Student: What surface does this nanobody cover on its target, an HPt domain-containing protein from Flavobacteriaceae?

The target sequence is: MKEQAKLDYIDTIAGDDEVFRKKFIGILQSELPLEKAQYENNIVTGAYRAASENVHKIRHKINALGLDQSYEMAVQHESALRENDPSGHIPFMEVLDYMEYYLKTIRV

The starting binder is: QLQLVESGGGLVQAGGSLRLSCTASGSVFVLGWFRQGPGKEREFVATILDSTDDTYYADSVKGRFTISRDNAKNTLYLQMNSLKSEDTAVYYCAAVSREDLREKVWGKGTRVTVSS

Tutor: It covers a mostly helical face. The target's F20, F24, I27 and L28 form a hydrophobic patch, with charged D17, K23 and E31 nearby, and the site extends to Y9, I13 and the stretch from H60 to A64. Numbering is sequential along each chain, not by an antibody scheme. Structures and outcomes are computed rather than measured, with each effect taken from a comparison of predicted interfaces.

Student: What does Y56→F do, just past the binder's CDR2 loop?

Tutor: It comes out about level with the start in the prediction, so tyrosine stays. Y56 lies against the target's K23, whereas phenylalanine, lacking the hydroxyl, meets the target's V19. Binder F34 also loses touch with target F20, and binder D50 comes near the similarly charged target E31.

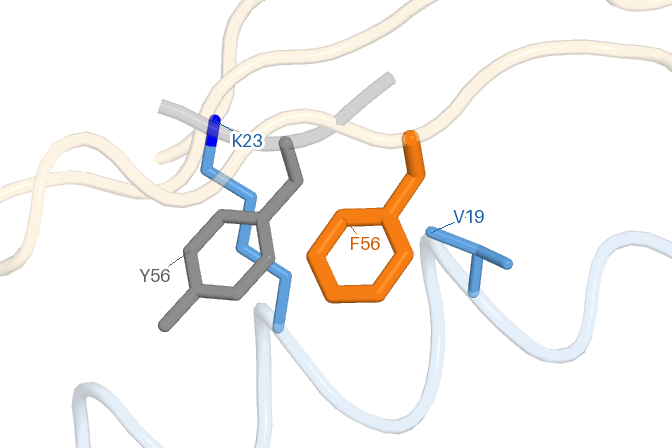
Y56→F is shown by target V19 and K23, with the old side chain gray, the new one orange and target residues blue. Each close-up shows one of several predicted models, with close polar atoms joined by dashes; only those that persist from model to model count as bonds in the text.

Student: And R102→Q, in CDR3?

Tutor: That variant falls far behind. Arginine packs against and hydrogen-bonds to the target's Y9 and N63, and forms a salt bridge with its D68. Neutral glutamine cannot keep that bridge, but the variant has no reliable predicted placement, so the cause is uncertain.

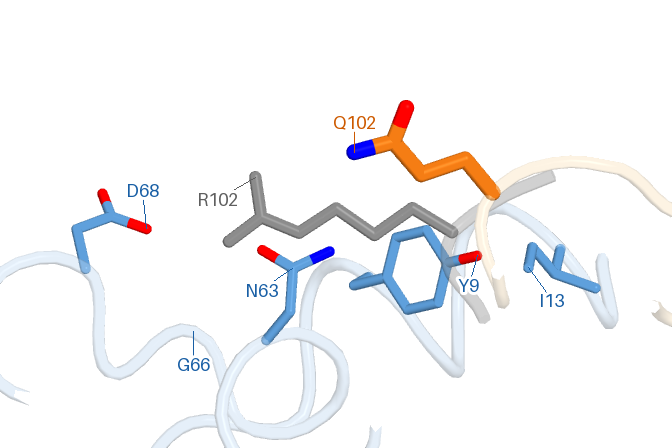
R102→Q is shown with target Y9, I13, N63 and D68.

Student: How does L49→F fare, near the start of CDR2?

Tutor: It comes out far ahead in the prediction and becomes the running best. Leucine reaches the target's K23 and I27; phenylalanine keeps both and adds F20 and F24. The larger ring probably fills this partly aromatic patch better. Binder D54 also gains a salt bridge to target K23, and binder E99 a hydrogen bond to target H56, while the binder's V30, F34 and F44 give up some packing.

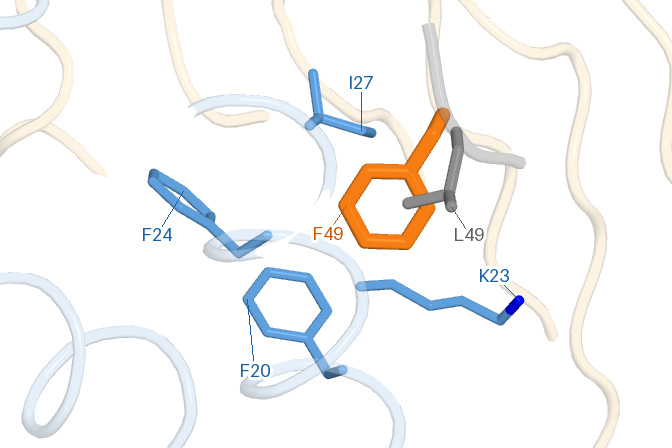
L49→F is shown with target F20, K23, F24 and I27, the old binder laid onto the new pose.

Student: With F49 in place, what about Y56→N together with R102→T?

Tutor: The pair comes out ahead, and both swaps carry forward. Y56, which in the running best rests on target V19, gives way to an asparagine that only grazes target D17. Threonine still packs against the target's Y9 and N63, without arginine's hydrogen bonds or salt bridge. The backbone of binder T55 gains a hydrogen bond to target K23, while binder D54 loses its salt bridge and binder S51 its hydrogen bond to target E31. These contacts don't readily explain the gain, and neither swap can be credited alone.

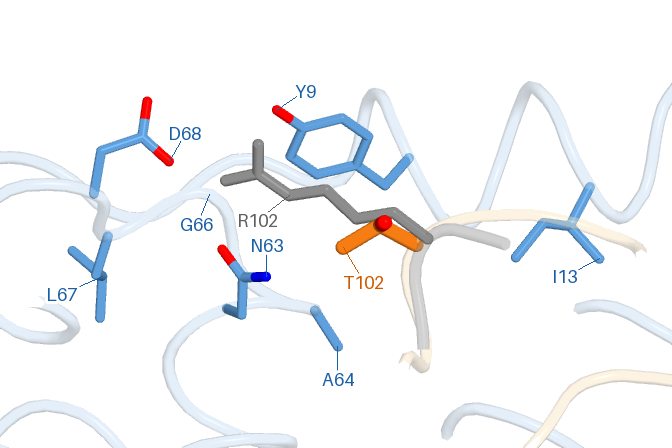
R102→T is shown among target Y9, I13, N63, A64 and D68.

Student: What happens with R98→D in CDR3?

Tutor: The prediction puts it far behind the running best. Arginine forms a salt bridge with the target's E31, though it also sits near positive K61. Aspartate merely brushes target H60, and packing is lost between binder F29 and target L28, and between binder L101 and target F24. The short acid probably lacks both the reach and the charge to pair with E31.

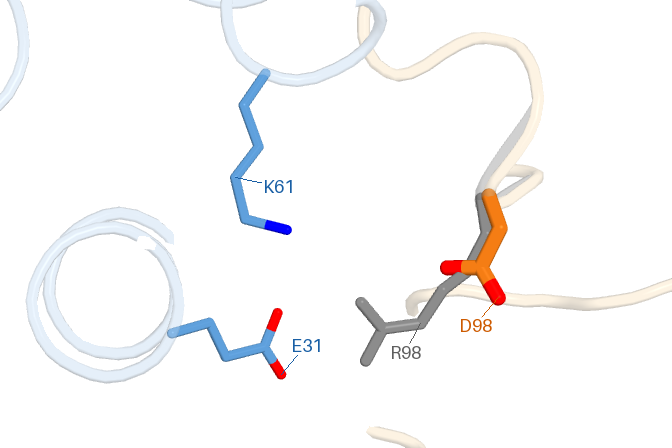
R98→D is shown with target E31 and K61.

Student: And E103→D, further along that loop?

Tutor: It finishes about even, so glutamate stays. Either acid makes only glancing contact with the target's I13, which may be why shortening the side chain matters so little.

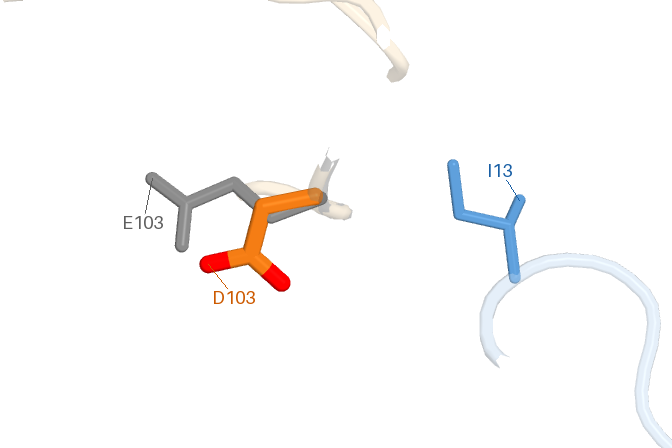
E103→D is shown beside target I13.

Student: What does T52→S do in CDR2?

Tutor: This one comes out behind. Threonine rests against the target's I27, while serine makes no consistent contact with the target. The two differ by a methyl group, which likely supplies that small hydrophobic contact.

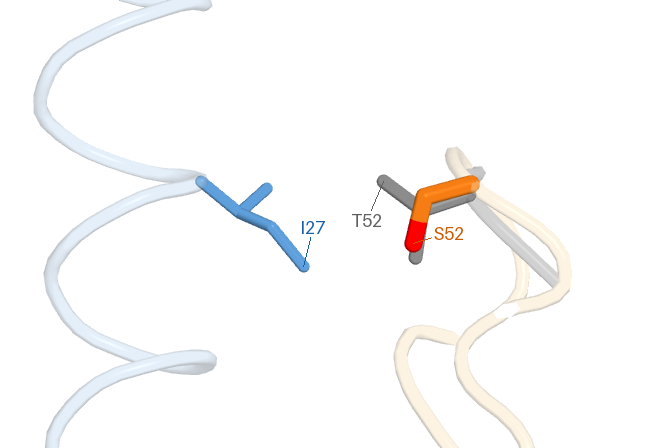
T52→S is shown beside target I27.

Student: How about S51→F, next door?

Tutor: It lands far behind in the prediction. Serine only skims the target's I27 and E31, and with phenylalanine the binder cannot be placed with confidence. There may be too little room for a ring, though no new contacts are available to confirm that.

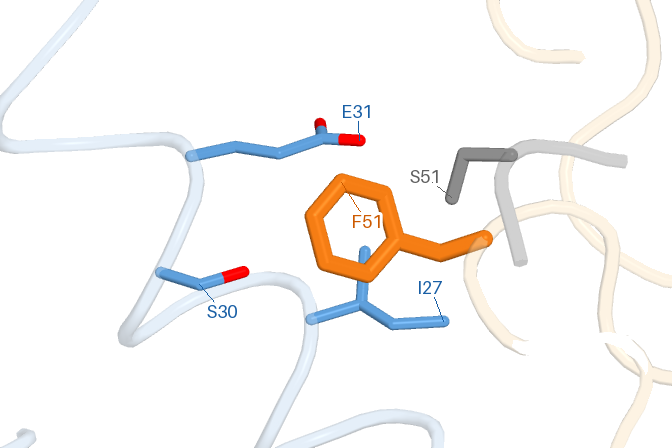
S51→F is shown with target I27, S30 and E31.

Student: And S51→L combined with T52→W?

Tutor: That variant also comes out far behind, with no dependable pose. It replaces both the serine near the target's I27 and E31 and the threonine lying against I27. Added bulk may crowd the loop against the helix, but the effects of the two swaps cannot be separated.

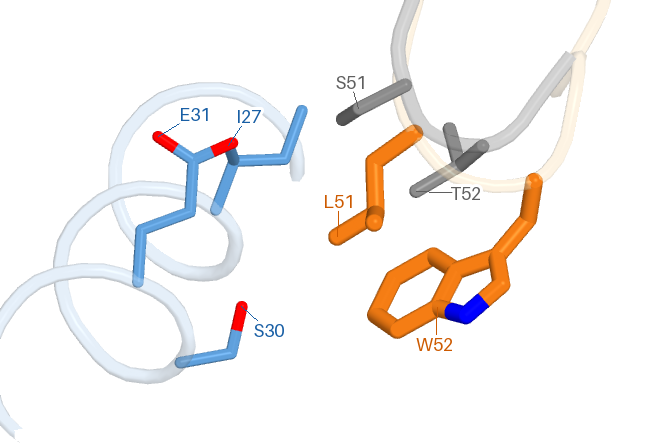
S51→L and T52→W are shown with target I27, S30 and E31, the variant laid onto the earlier design's pose.

Student: Back in CDR3, how does T102→L compare?

Tutor: It trails the running best by a wide margin. Leucine lies against the target's Y9 and N63 just as threonine does, while binder V96 loses its contact with target I13. A longer side chain may nudge the loop, but the contacts hardly account for so large a drop.

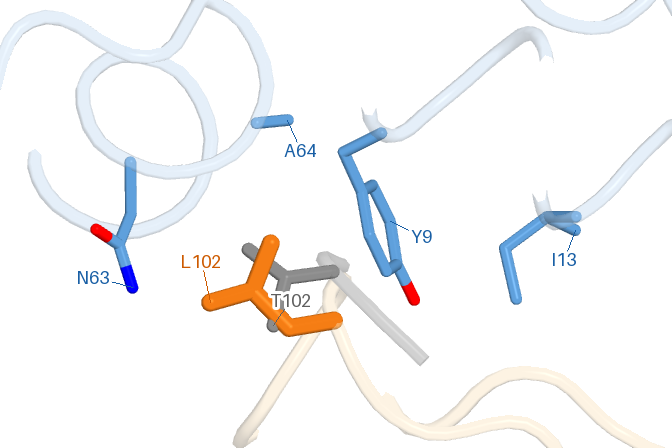
T102→L is shown with target Y9, I13, N63 and A64.

Student: What about T102→I?

Tutor: Isoleucine comes out behind, so threonine stays. It keeps the packing against the target's Y9 and N63 and adds A64, yet a backbone hydrogen bond from binder E99 to target H60 disappears. Isoleucine branches close to the backbone, as threonine does, which might explain why it costs less than leucine.

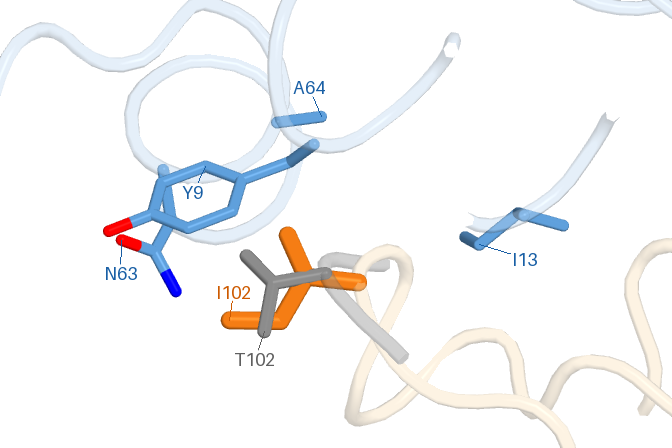
T102→I is shown with target Y9, I13, N63 and A64.

Student: What comes of pairing V30→M in CDR1 with R98→Q?

Tutor: Together they fall far behind in the prediction. Methionine touches the target's F20, as valine does, but glutamine loses the salt bridge to target E31 and only grazes H60. Binder F29 and L101 shed the same packing as with R98→D. In CDR2, S51 and D54 regain their polar links to the target while T55 loses its own. The resemblance to R98→D points toward the missing arginine, although methionine may contribute.

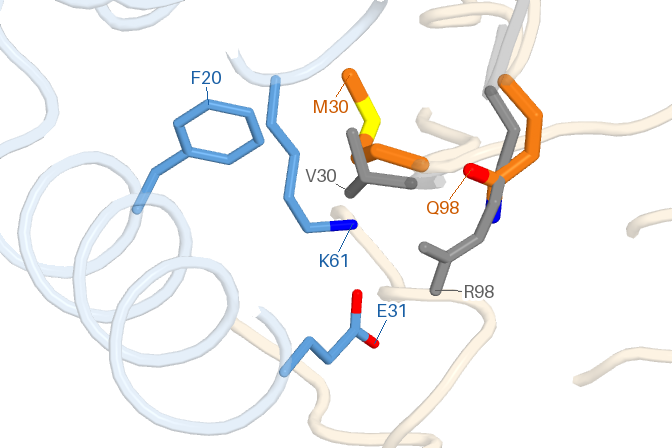
V30→M and R98→Q are shown with target F20, E31 and K61.

Student: And L101→P in CDR3?

Tutor: It comes out far behind. Leucine nestles among the target's F24, H60, K61 and A64, and the proline variant has no trustworthy placement. Proline reaches less far and restricts the backbone, so it could spoil both that packing and the loop's shape.

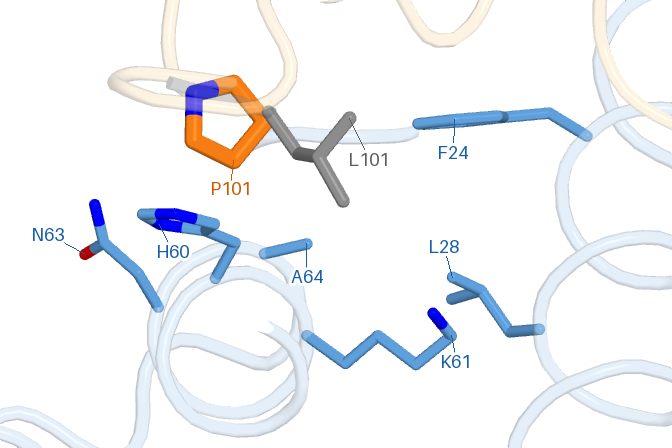
L101→P is shown among target F24, H60, K61 and A64.

Student: How does K104→Y do, toward the end of CDR3?

Tutor: It comes out ahead in the prediction and joins the running best. Lysine lies against the target's I13 and hydrogen-bonds to its backbone. Tyrosine keeps only the packing, and its broad ring may suit that hydrophobic side chain better. Meanwhile binder N56 gains hydrogen bonds to the target's D17 and K23 and contact with F20, while binder L101 loses target F24. Part of the benefit may therefore come from a shift elsewhere in the interface.

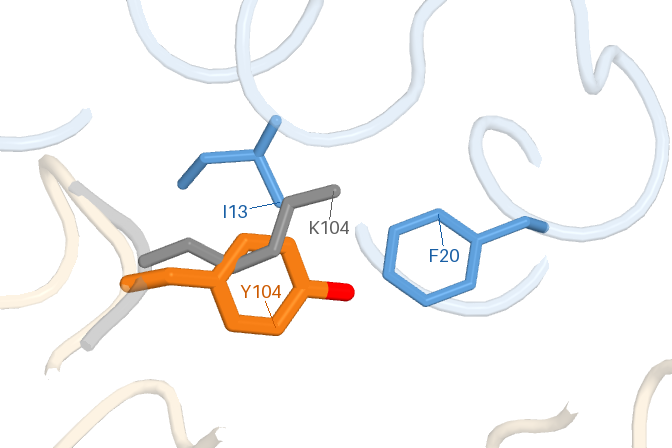
K104→Y is shown with target I13 and F20.

Student: From there, what about F49→H with N56→Y?

Tutor: The prediction places that variant far behind, without a reliable pose. Histidine is smaller and more polar than the phenylalanine covering the target's F20, K23, F24 and I27. Tyrosine replaces an asparagine that now hydrogen-bonds to the target's D17 and K23. Either change, or both, could be responsible.

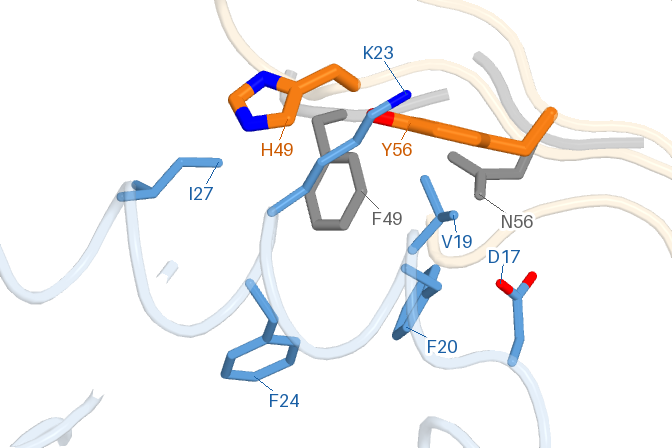
F49→H and N56→Y are shown with target D17, F20, K23, F24 and I27, the variant laid onto the earlier design's pose.

Student: And L101→Q?

Tutor: Glutamine comes out far behind. Leucine sits against the target's H60, K61 and A64, and after the swap no convincing pose emerges. Glutamine is polar but doesn't constrain the backbone as proline does, so the two results together suggest that leucine's hydrophobic packing matters in itself.

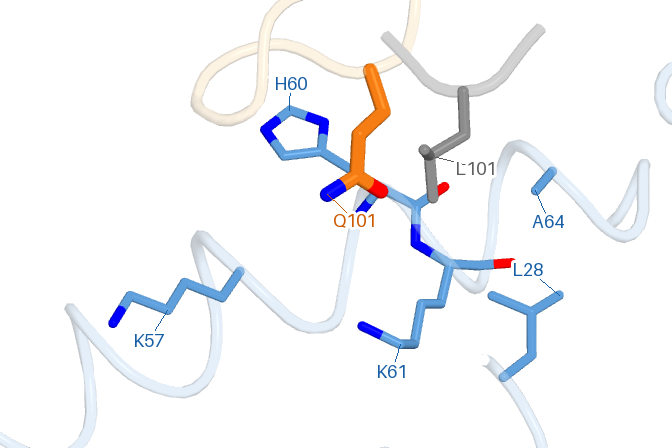
L101→Q is shown with target H60, K61 and A64, the variant laid onto the earlier design's pose.

Student: Which design is best overall?

Tutor: The one carrying L49→F, Y56→N, R102→T and K104→Y. It comes out far ahead of the start and its interface is predicted with confidence, though whether it really binds is unknown.

Its sequence is: QLQLVESGGGLVQAGGSLRLSCTASGSVFVLGWFRQGPGKEREFVATIFDSTDDTNYADSVKGRFTISRDNAKNTLYLQMNSLKSEDTAVYYCAAVSREDLTEYVWGKGTRVTVSS

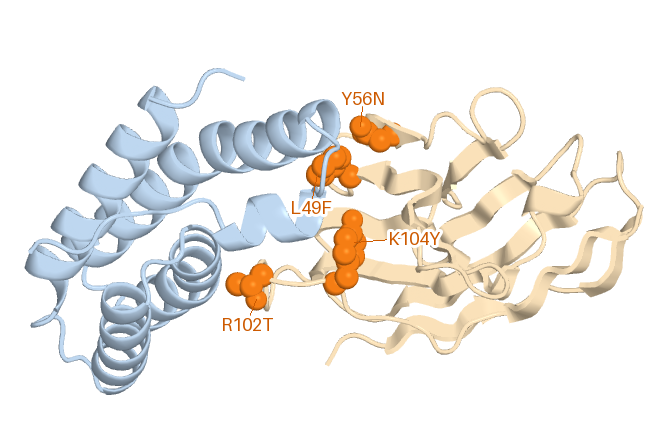
The whole final complex is shown with the target pale blue, the binder pale orange and side chains that differ from the start as orange spheres.

Student: So what does this target want from a binder?

Tutor: The predictions favor hydrophobic cover for the target's F20, F24 and I27, supplied by phenylalanine at binder position 49 alongside F29 and V30. In CDR3 they favor leucine at 101 against the target's H60, K61 and A64, a long, positive arginine at 98 to reach its E31, and tyrosine at 104 against its I13.

Around that core, the preferred binder residues are compact: serine at 51, threonine at 52, and threonine over leucine or isoleucine at 102. Asparagine at 56 offers hydrogen bonds to the target's D17 and K23, though its own contribution is never isolated.

The predictions argue against bulk at binder position 51, an acid at 98, and proline or glutamine at 101. They also suggest caution about judging by contacts alone: light contact at 51 doesn't mean a larger residue is tolerated, and extra contact at 102 doesn't ensure stronger predicted binding.